The target is a DUF2815 domain-containing protein from Bradyrhizobium, possibly a single domain of it. Its binding site combines strands and neighbouring loops with a helical face bearing both hydrophobic and polar side chains.

Target sequence: MAEKVTIILPAGIAVWPKLDQVDAYQPTDKKGRPSGAAKRRFITRVKYNDEDRRKVDDFLKQCLKNFNLEGGKLPWKKDKKTGELTLEATSGEKYPPPVFDAKNRKVPAKVIIGGGSTIKLDVTVNPYTGFGGGINLYINSVQLLDLKQRDGNRFEETEGFTCGDDDEEEADDSSTSRRVAVRSASPPPVHFVELKLPEPD

Starting binder, a 77-residue minibinder: DELARLLRLIERRSGRRRRRRAFRRAYRRARRIIRRGRGYDLSRFVRRLARRYSGVSDSDLFELQVLLFRERLRRRR

The predicted pose of the binder on its target:
Amino acid sequence: MAEKVTIILPAGIAVWPKLDQVDAYQPTDKKGRPSGAAKRRFITRVKYNDEDRRKVDDFLKQCLKNFNLEGGKLPWKKDKKTGELTLEATSGEKYPPPVFDAKNRKVPAKVIIGGGSTIKLDVTVNPYTGFGGGINLYINSVQLLDLKQRDGNRFEETEGFTCGDDDEEEADDSSTSRRVAVRSASPPPVHFVELKLPEPD
Amino acid sequence: DELARLLRLIERRSGRRRRRRAFRRAYRRARRIIRRGRGYDLSRFVRRLARRYSGVSDSDLFELQVLLFRERLRRRR
Repeated sequence: MAEKVTIILPAGIAVWPKLDQVDAYQPTDKKGRPSGAAKRRFITRVKYNDEDRRKVDDFLKQCLKNFNLEGGKLPWKKDKKTGELTLEATSGEKYPPPVFDAKNRKVPAKVIIGGGSTIKLDVTVNPYTGFGGGINLYINSVQLLDLKQRDGNRFEETEGFTCGDDDEEEADDSSTSRRVAVRSASPPPVHFVELKLPEPD
Repeated sequence: DELARLLRLIERRSGRRRRRRAFRRAYRRARRIIRRGRGYDLSRFVRRLARRYSGVSDSDLFELQVLLFRERLRRRR
């Protein structure tokens, strides 16, 4: 089958998006030691409402049937923090996905898509045959419909102690409010190594 | 059949007679894409449709793409 399968997925909520910079993942063994080459890619997961999730799942199952891979793996990942099913899509490190706004204008690269943003993905459905076979999704482009950037500080200004040099506490002493680091659970690592590289064109 | 149903749903949301001629053109183009088009022609058609019919949800557009994909598969055996 020489023809690429591409589709624009419905709008969904980005989960752990790394679309502005390369995500590096080092596989490890049970003792935490490196067990293979580092993987580098752009990645996001997307959460859908129940209706759209079922429609996407049905489509991907139809793709499995079309590729003669019925019963193969689909790129659904359970979010470790919420338990919700999310769809994983990636792009190789040499292919940063272009981002467009709702009017299809190019979004500057400095705009960082944070978790909770509403996005649509244009993807290529890629079959693989190793070890039971399956599908992975390659990101062709992203449409950004609603931007959520990560807030570094959620506190409002409050009257109180302010730091000058050396004996103040208010400003960057609020660095002890690294609530962001604690609440930012580690993104689930990509355990999926079925990416076929390089993609021919 | 399912393609015509979805395109009619899109037209009903518009409610205007003028769009019925556009519907017939869109339907004929969709059938041509099913018979002869390539994958990127499908994406381009869907993007044009989305621009023309403001009442169409992203879920409806996805469903349309799936219907066209299924019809292409049927023709490839």

The binder meets the site with its third and fourth helices, and each round makes substitutions in the running best. All structures and binding outcomes here are computational estimates, and none has been measured.

## Round 1

What happens to affinity for the target when R72H and R76Y are introduced into the binder?

Prediction: Affinity holds about steady. Both arginines, on helix 4, form salt bridges with target E3. Neither replacement makes a lasting contact, and the pose shifts, so these bridges appear dispensable. The starting design remains the running best.

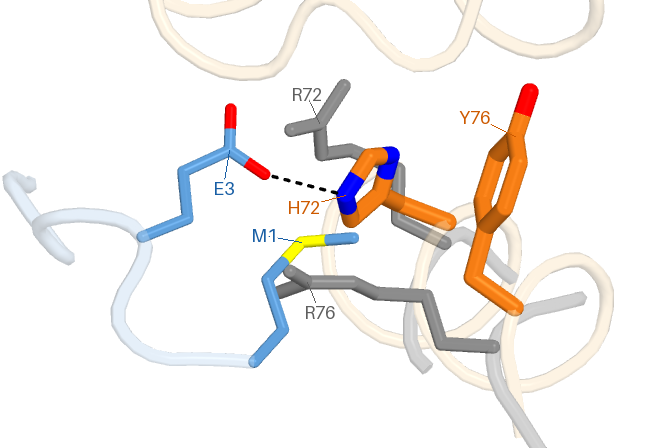
R72H and R76Y near target M1 and E3, with old side chains gray, new ones orange and target residues blue. Each close-up shows one of several predicted models, with close polar atoms joined by dashes; the text counts only contacts that most of the models share.

## Round 2

Would the E63P, Q65R, L73N variant bind the target less well than the running best?

Prediction: Yes, far less well. On helix 4, E63 pairs with target K55, Q65 lies against target I7 and I8 and hydrogen-bonds to the I8 backbone, and L73 rests on target N66. The variant cannot be placed reliably and is dropped. Proline may disrupt the helix, but no substitution can be singled out.

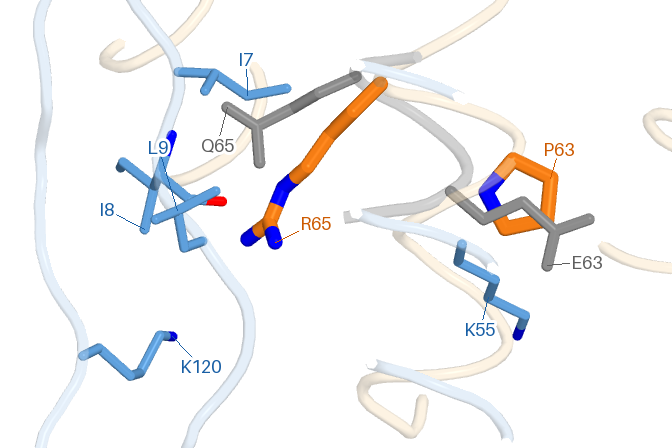
Q65R and E63P, laid onto the earlier pose, near target I7, I8, L9, K55 and K120.

## Round 3

How would S59T, E63R and F69Y change the interaction with the target?

Prediction: They likely wouldn't change it much. On helix 4, T59 keeps serine's hydrogen bond to target D52 but loses the one to K55. R63 trades a salt bridge for packing against the like-charged target K55. Y69 retains phenylalanine's contacts with target V5, F59 and C63, reaches Q62 and hydrogen-bonds to N66. Gains may offset losses, and the running best stays.

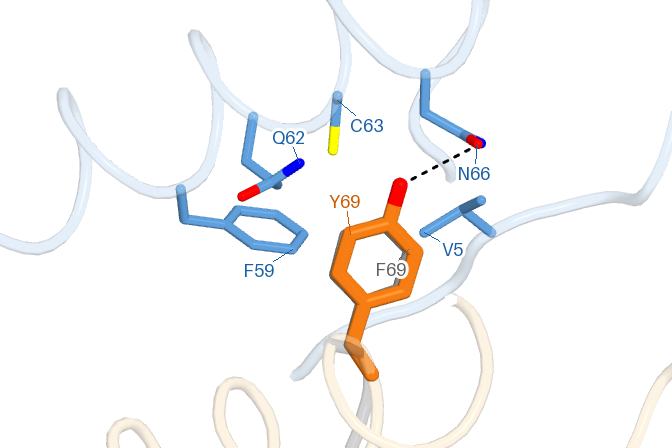
F69Y beside target V5, F59, Q62, C63 and N66.

## Round 4

Could R38K, R47E and F62Y in the binder weaken the interaction with the target?

Prediction: Yes, they likely weaken it greatly. Loop residue R38 only grazes target E3, while R47 on helix 3 contacts target I8 and pairs with D122. On helix 4, F62 sits among target I7, L9, P10, K55, V56 and F59. No dependable pose emerges, and the variant is discarded. Glutamate could repel target D122, or tyrosine's hydroxyl could suit the largely hydrophobic pocket poorly.

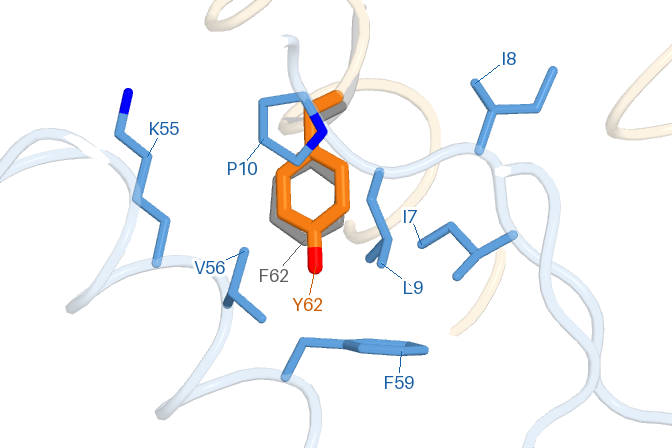
F62Y, laid onto the earlier pose, among target I7, I8, L9, P10, K55, V56 and F59.

## Round 5

Do G39A, D58N and Q65N leave the target bound more firmly than the running best does?

Prediction: No, less firmly. On helix 3, A39 loses glycine's backbone hydrogen bond to target E3. On helix 4, N58 turns the salt bridge with target K120 into a hydrogen bond. N65 still touches target I7 but loses I8, perhaps because asparagine is too short to reach its backbone. Any of these could contribute, and none is kept.

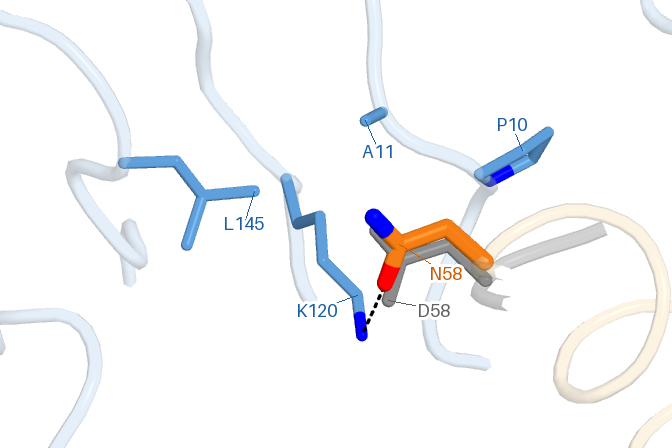
D58N near target P10, A11, K120 and L145.

## Round 6

What happens to affinity when G39Q and E63D are introduced into the binder?

Prediction: Affinity rises. The pose shifts, and in place of glycine's backbone bond to target E3, Q39 hydrogen-bonds to both the backbone and side chain of target T6. Glutamine's amide can donate and accept hydrogen bonds, which suits an exposed strand. D63 preserves the salt bridge with target K55 and now also lies against it. The pair is carried forward, with the credit undivided.

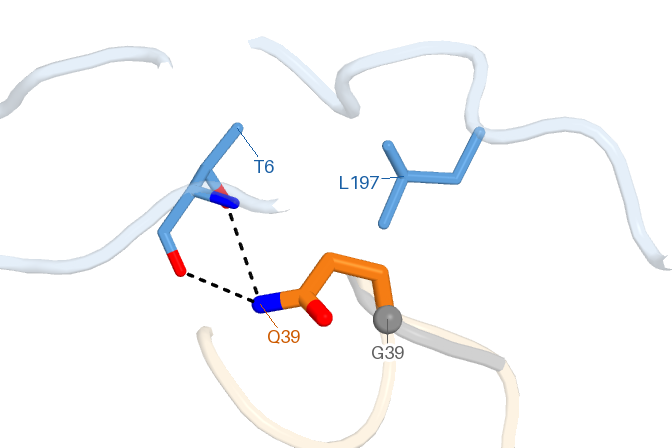
G39Q near target T6 and L197, with the old binder laid onto the new pose.

## Round 7

Would the Q39R variant bind the target less well than the running best?

Prediction: Yes, less well. Arginine gives up the hydrogen bonds to target T6 and merely brushes target M1. This lone substitution suggests that the strand favors glutamine's amide over a longer, charged group. The binder keeps Q39.

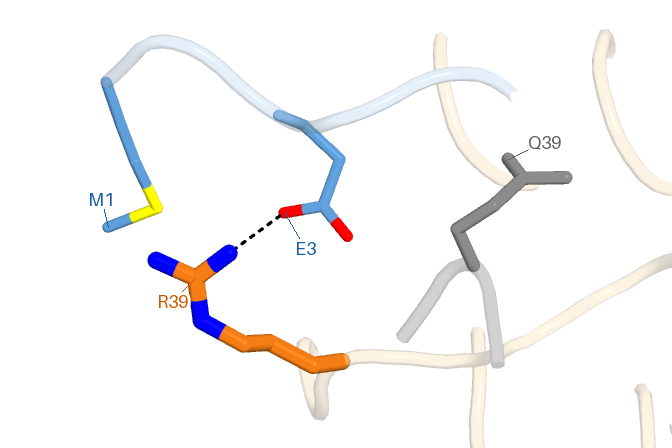
Q39R near target M1 and E3, with the old binder laid onto the new pose.

## Round 8

How would S43R change the interaction with the target?

Prediction: It would strengthen it. From helix 3, serine hardly reaches target T6. Arginine hydrogen-bonds to T6 and forms a salt bridge with target D122, so its length and positive charge probably both help. R43 joins the running best.

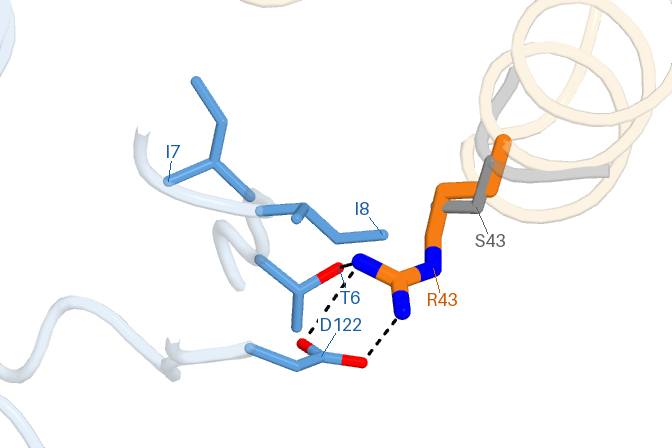
S43R beside target T6, I7, I8 and D122.

## Round 9

Could R77M weaken the interaction with the target?

Prediction: Unlikely; it should stay similar. The binder's last residue, outside the helix, only skims target N66 as arginine and has no stable contact as methionine. Little seems to be at stake here, and R77 stays.

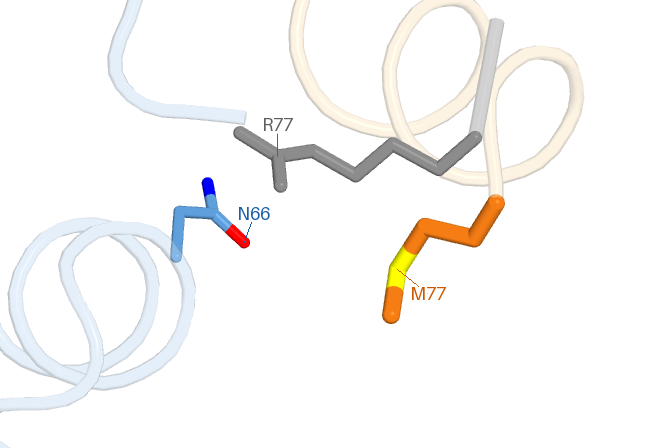
R77M near target N66.

## Round 10

Does R43M leave the target bound more firmly than the running best does?

Prediction: No, less firmly. Methionine settles against target I8 but loses the hydrogen bond to T6 and the salt bridge with D122. Binder R70 also gains a contact with target Q62. Packing apparently cannot replace arginine's polar interactions, so R43 is retained.

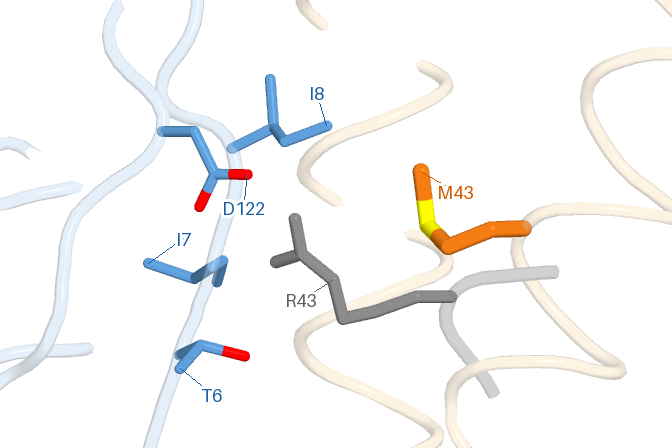
R43M beside target T6, I7, I8 and D122.

## Round 11

What happens to affinity when R43F and F62W are introduced into the binder?

Prediction: Affinity falls sharply. No credible pose is found, so the new contacts are unknown. Phenylalanine cannot supply R43's bonds to target T6 and D122, and tryptophan may be too bulky for the pocket around binder F62. Either could be responsible, and neither is kept.

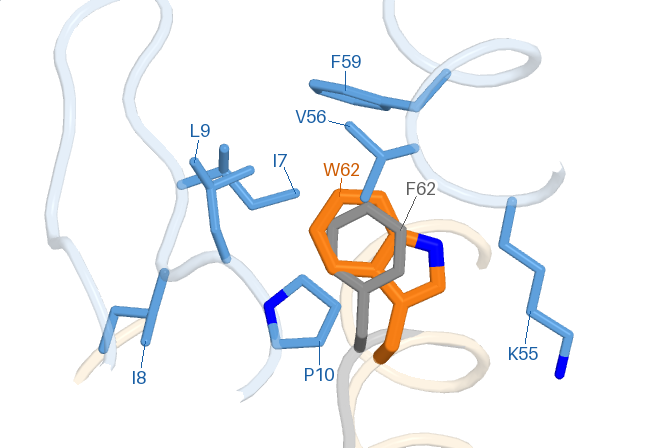
F62W with target I7, I8, L9, P10, K55, V56 and F59.

## Round 12

Would the D58E, Q65I variant bind the target less well than the running best?

Prediction: Yes, much less well. E58 keeps the salt bridge with target K120 but loses contact with A11. I65 still lies against target I7, yet its hydrocarbon side chain cannot hydrogen-bond to the I8 backbone. As in round 5, losing that bond is a plausible cause, though position 58 changes both times. The running best stands.

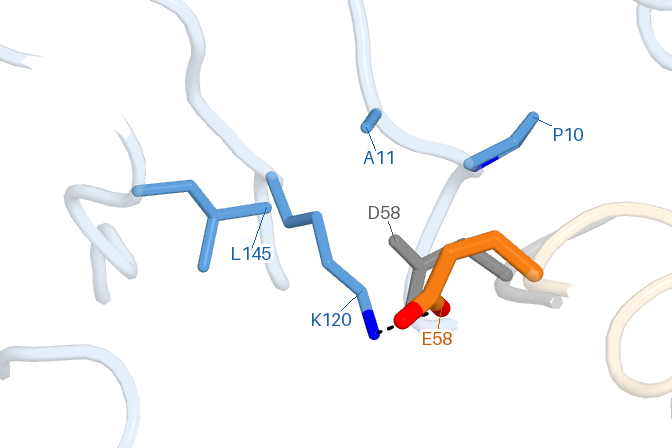
D58E near target P10, A11, K120 and L145.

## Round 13

How would F62I, F69L and L73D in the binder change the interaction with the target?

Prediction: They would weaken it greatly. I62 touches only target P10 and K55, losing I7, L9, V56 and F59. L69 keeps target F59 but loses V5 and C63, while D73 still meets target N66. Binder D58 and S59 rearrange their contacts, and Q65 loses its bond to the target backbone. The smaller side chains probably underfill the space the aromatic rings occupy, and the variant is set aside.

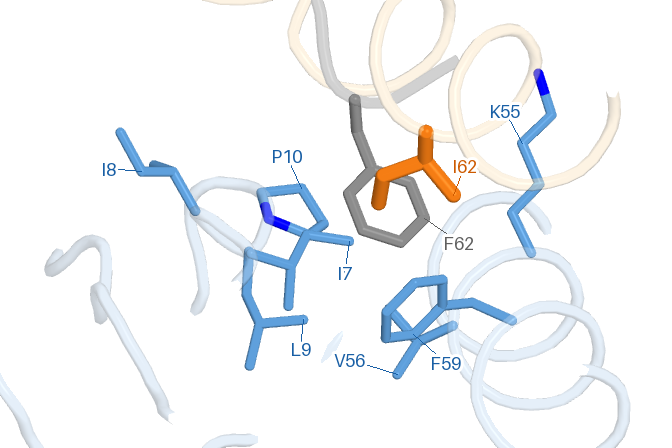
F62I among target I7, I8, L9, P10, K55, V56 and F59.

## Round 14

Could L49I, D58S and R70M weaken the interaction with the target?

Prediction: Unlikely; they should strengthen it. Position 49 on helix 3 has no lasting target contact before or after. S58 gives up the salt bridge with target K120 but stays against it, touches P10 and hydrogen-bonds to the A11 backbone. On helix 4, where R70 has no steady partner, M70 packs against target F59 and Q62, although binder F69 loses target C63. A small hydroxyl by the loop and added hydrophobic contact could both help. All three are carried forward.

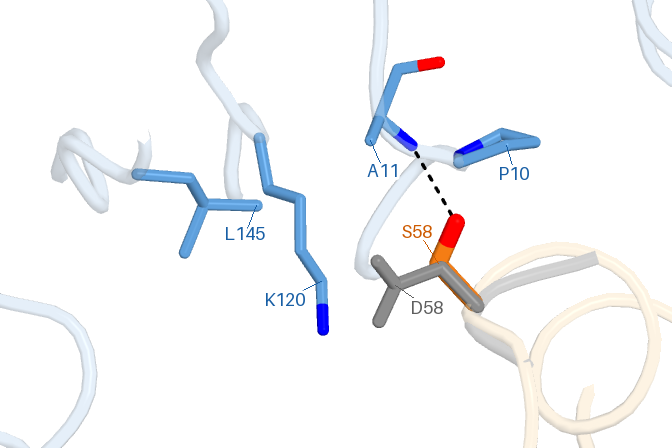
D58S near target P10, A11, K120 and L145.

## Round 15

Do Q39G, R43S and M70R leave the target bound more firmly than the running best does?

Prediction: No, far less firmly. Each restores a starting residue. In the running best, Q39 hydrogen-bonds to target E3, K4 and T6, all of which glycine loses. S43 gives up target T6 and D122 and only grazes I8, while R70 keeps target Q62 but loses F59. The loss fits a helix 3 that has let go of the strands, though position 70 may contribute. The reversions are not kept.

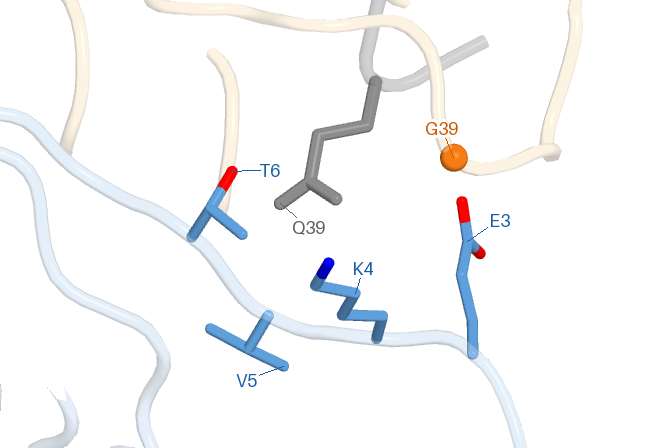
Q39G beside target E3, K4, V5 and T6.

## Round 16

What happens to affinity when Q39G, R43S and D63E are introduced into the binder?

Prediction: Affinity drops steeply. The pose shifts, and neither G39 nor S43 holds a target contact. E63 keeps the salt bridge with target K55 but not the packing. The large loss recurs with M70 in place, pointing to positions 39 and 43, which both rounds revert. The running best is unchanged.

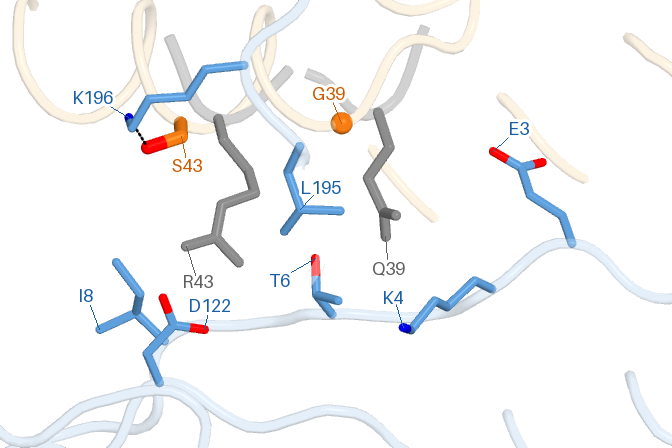
Q39G and R43S near target E3, K4, T6, I8, D122, L195 and K196.

## Round 17

Would the L73V variant bind the target less well than the running best?

Prediction: No, about as well. Leucine on helix 4 rests on target N66, which the shorter valine scarcely reaches. This peripheral contact seems to matter little, and L73 stays.

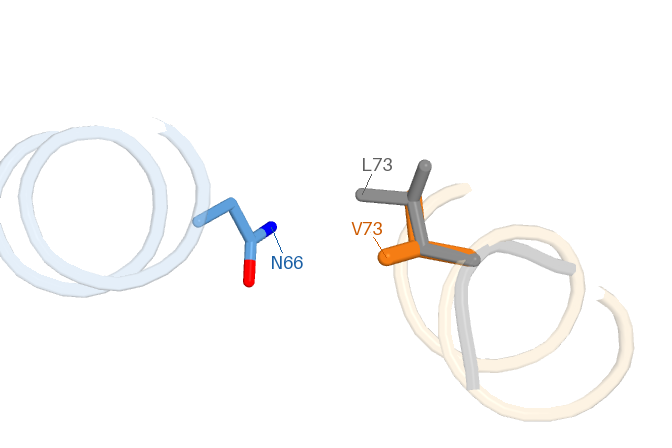
L73V near target N66.

## What this target wants

The best design comes from round 14. It carries G39Q, S43R, L49I, D58S, E63D and R70M, has a confidently modelled interface, and is predicted to bind far better than the start.

Final sequence: DELARLLRLIERRSGRRRRRRAFRRAYRRARRIIRRGRQYDLRRFVRRIARRYSGVSSSDLFDLQVLLFMERLRRRR

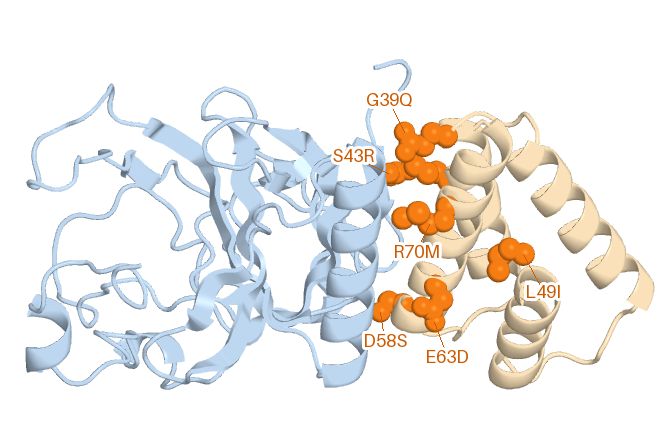
The final complex, with the target pale blue, the binder pale orange and side chains that differ from the start as orange spheres.

The predictions favor polar side chains that reach the target's strands from helix 3. Single substitutions support glutamine at binder position 39, bonding to target T6 and the nearby backbone, and arginine at 43, linking target T6 and D122. They argue against arginine at 39 and serine or methionine at 43.

On helix 4, the predictions favor F62 in the pocket around target I7, L9, V56 and F59, Q65 bonded to the target I8 backbone, and an aromatic ring at 69. Every variant replacing binder F62 or Q65 fares worse, though always alongside other changes. Binder S58 by the target's P10–A11 loop, D63 by target K55 and M70 against target F59 are favored as parts of combinations. Positions 72, 73, 76 and 77 appear more tolerant.

The results caution against resizing binder F62, removing the amide at 65, putting proline in helix 4 or placing an acid at 47 near target D122, although none of these is tested alone.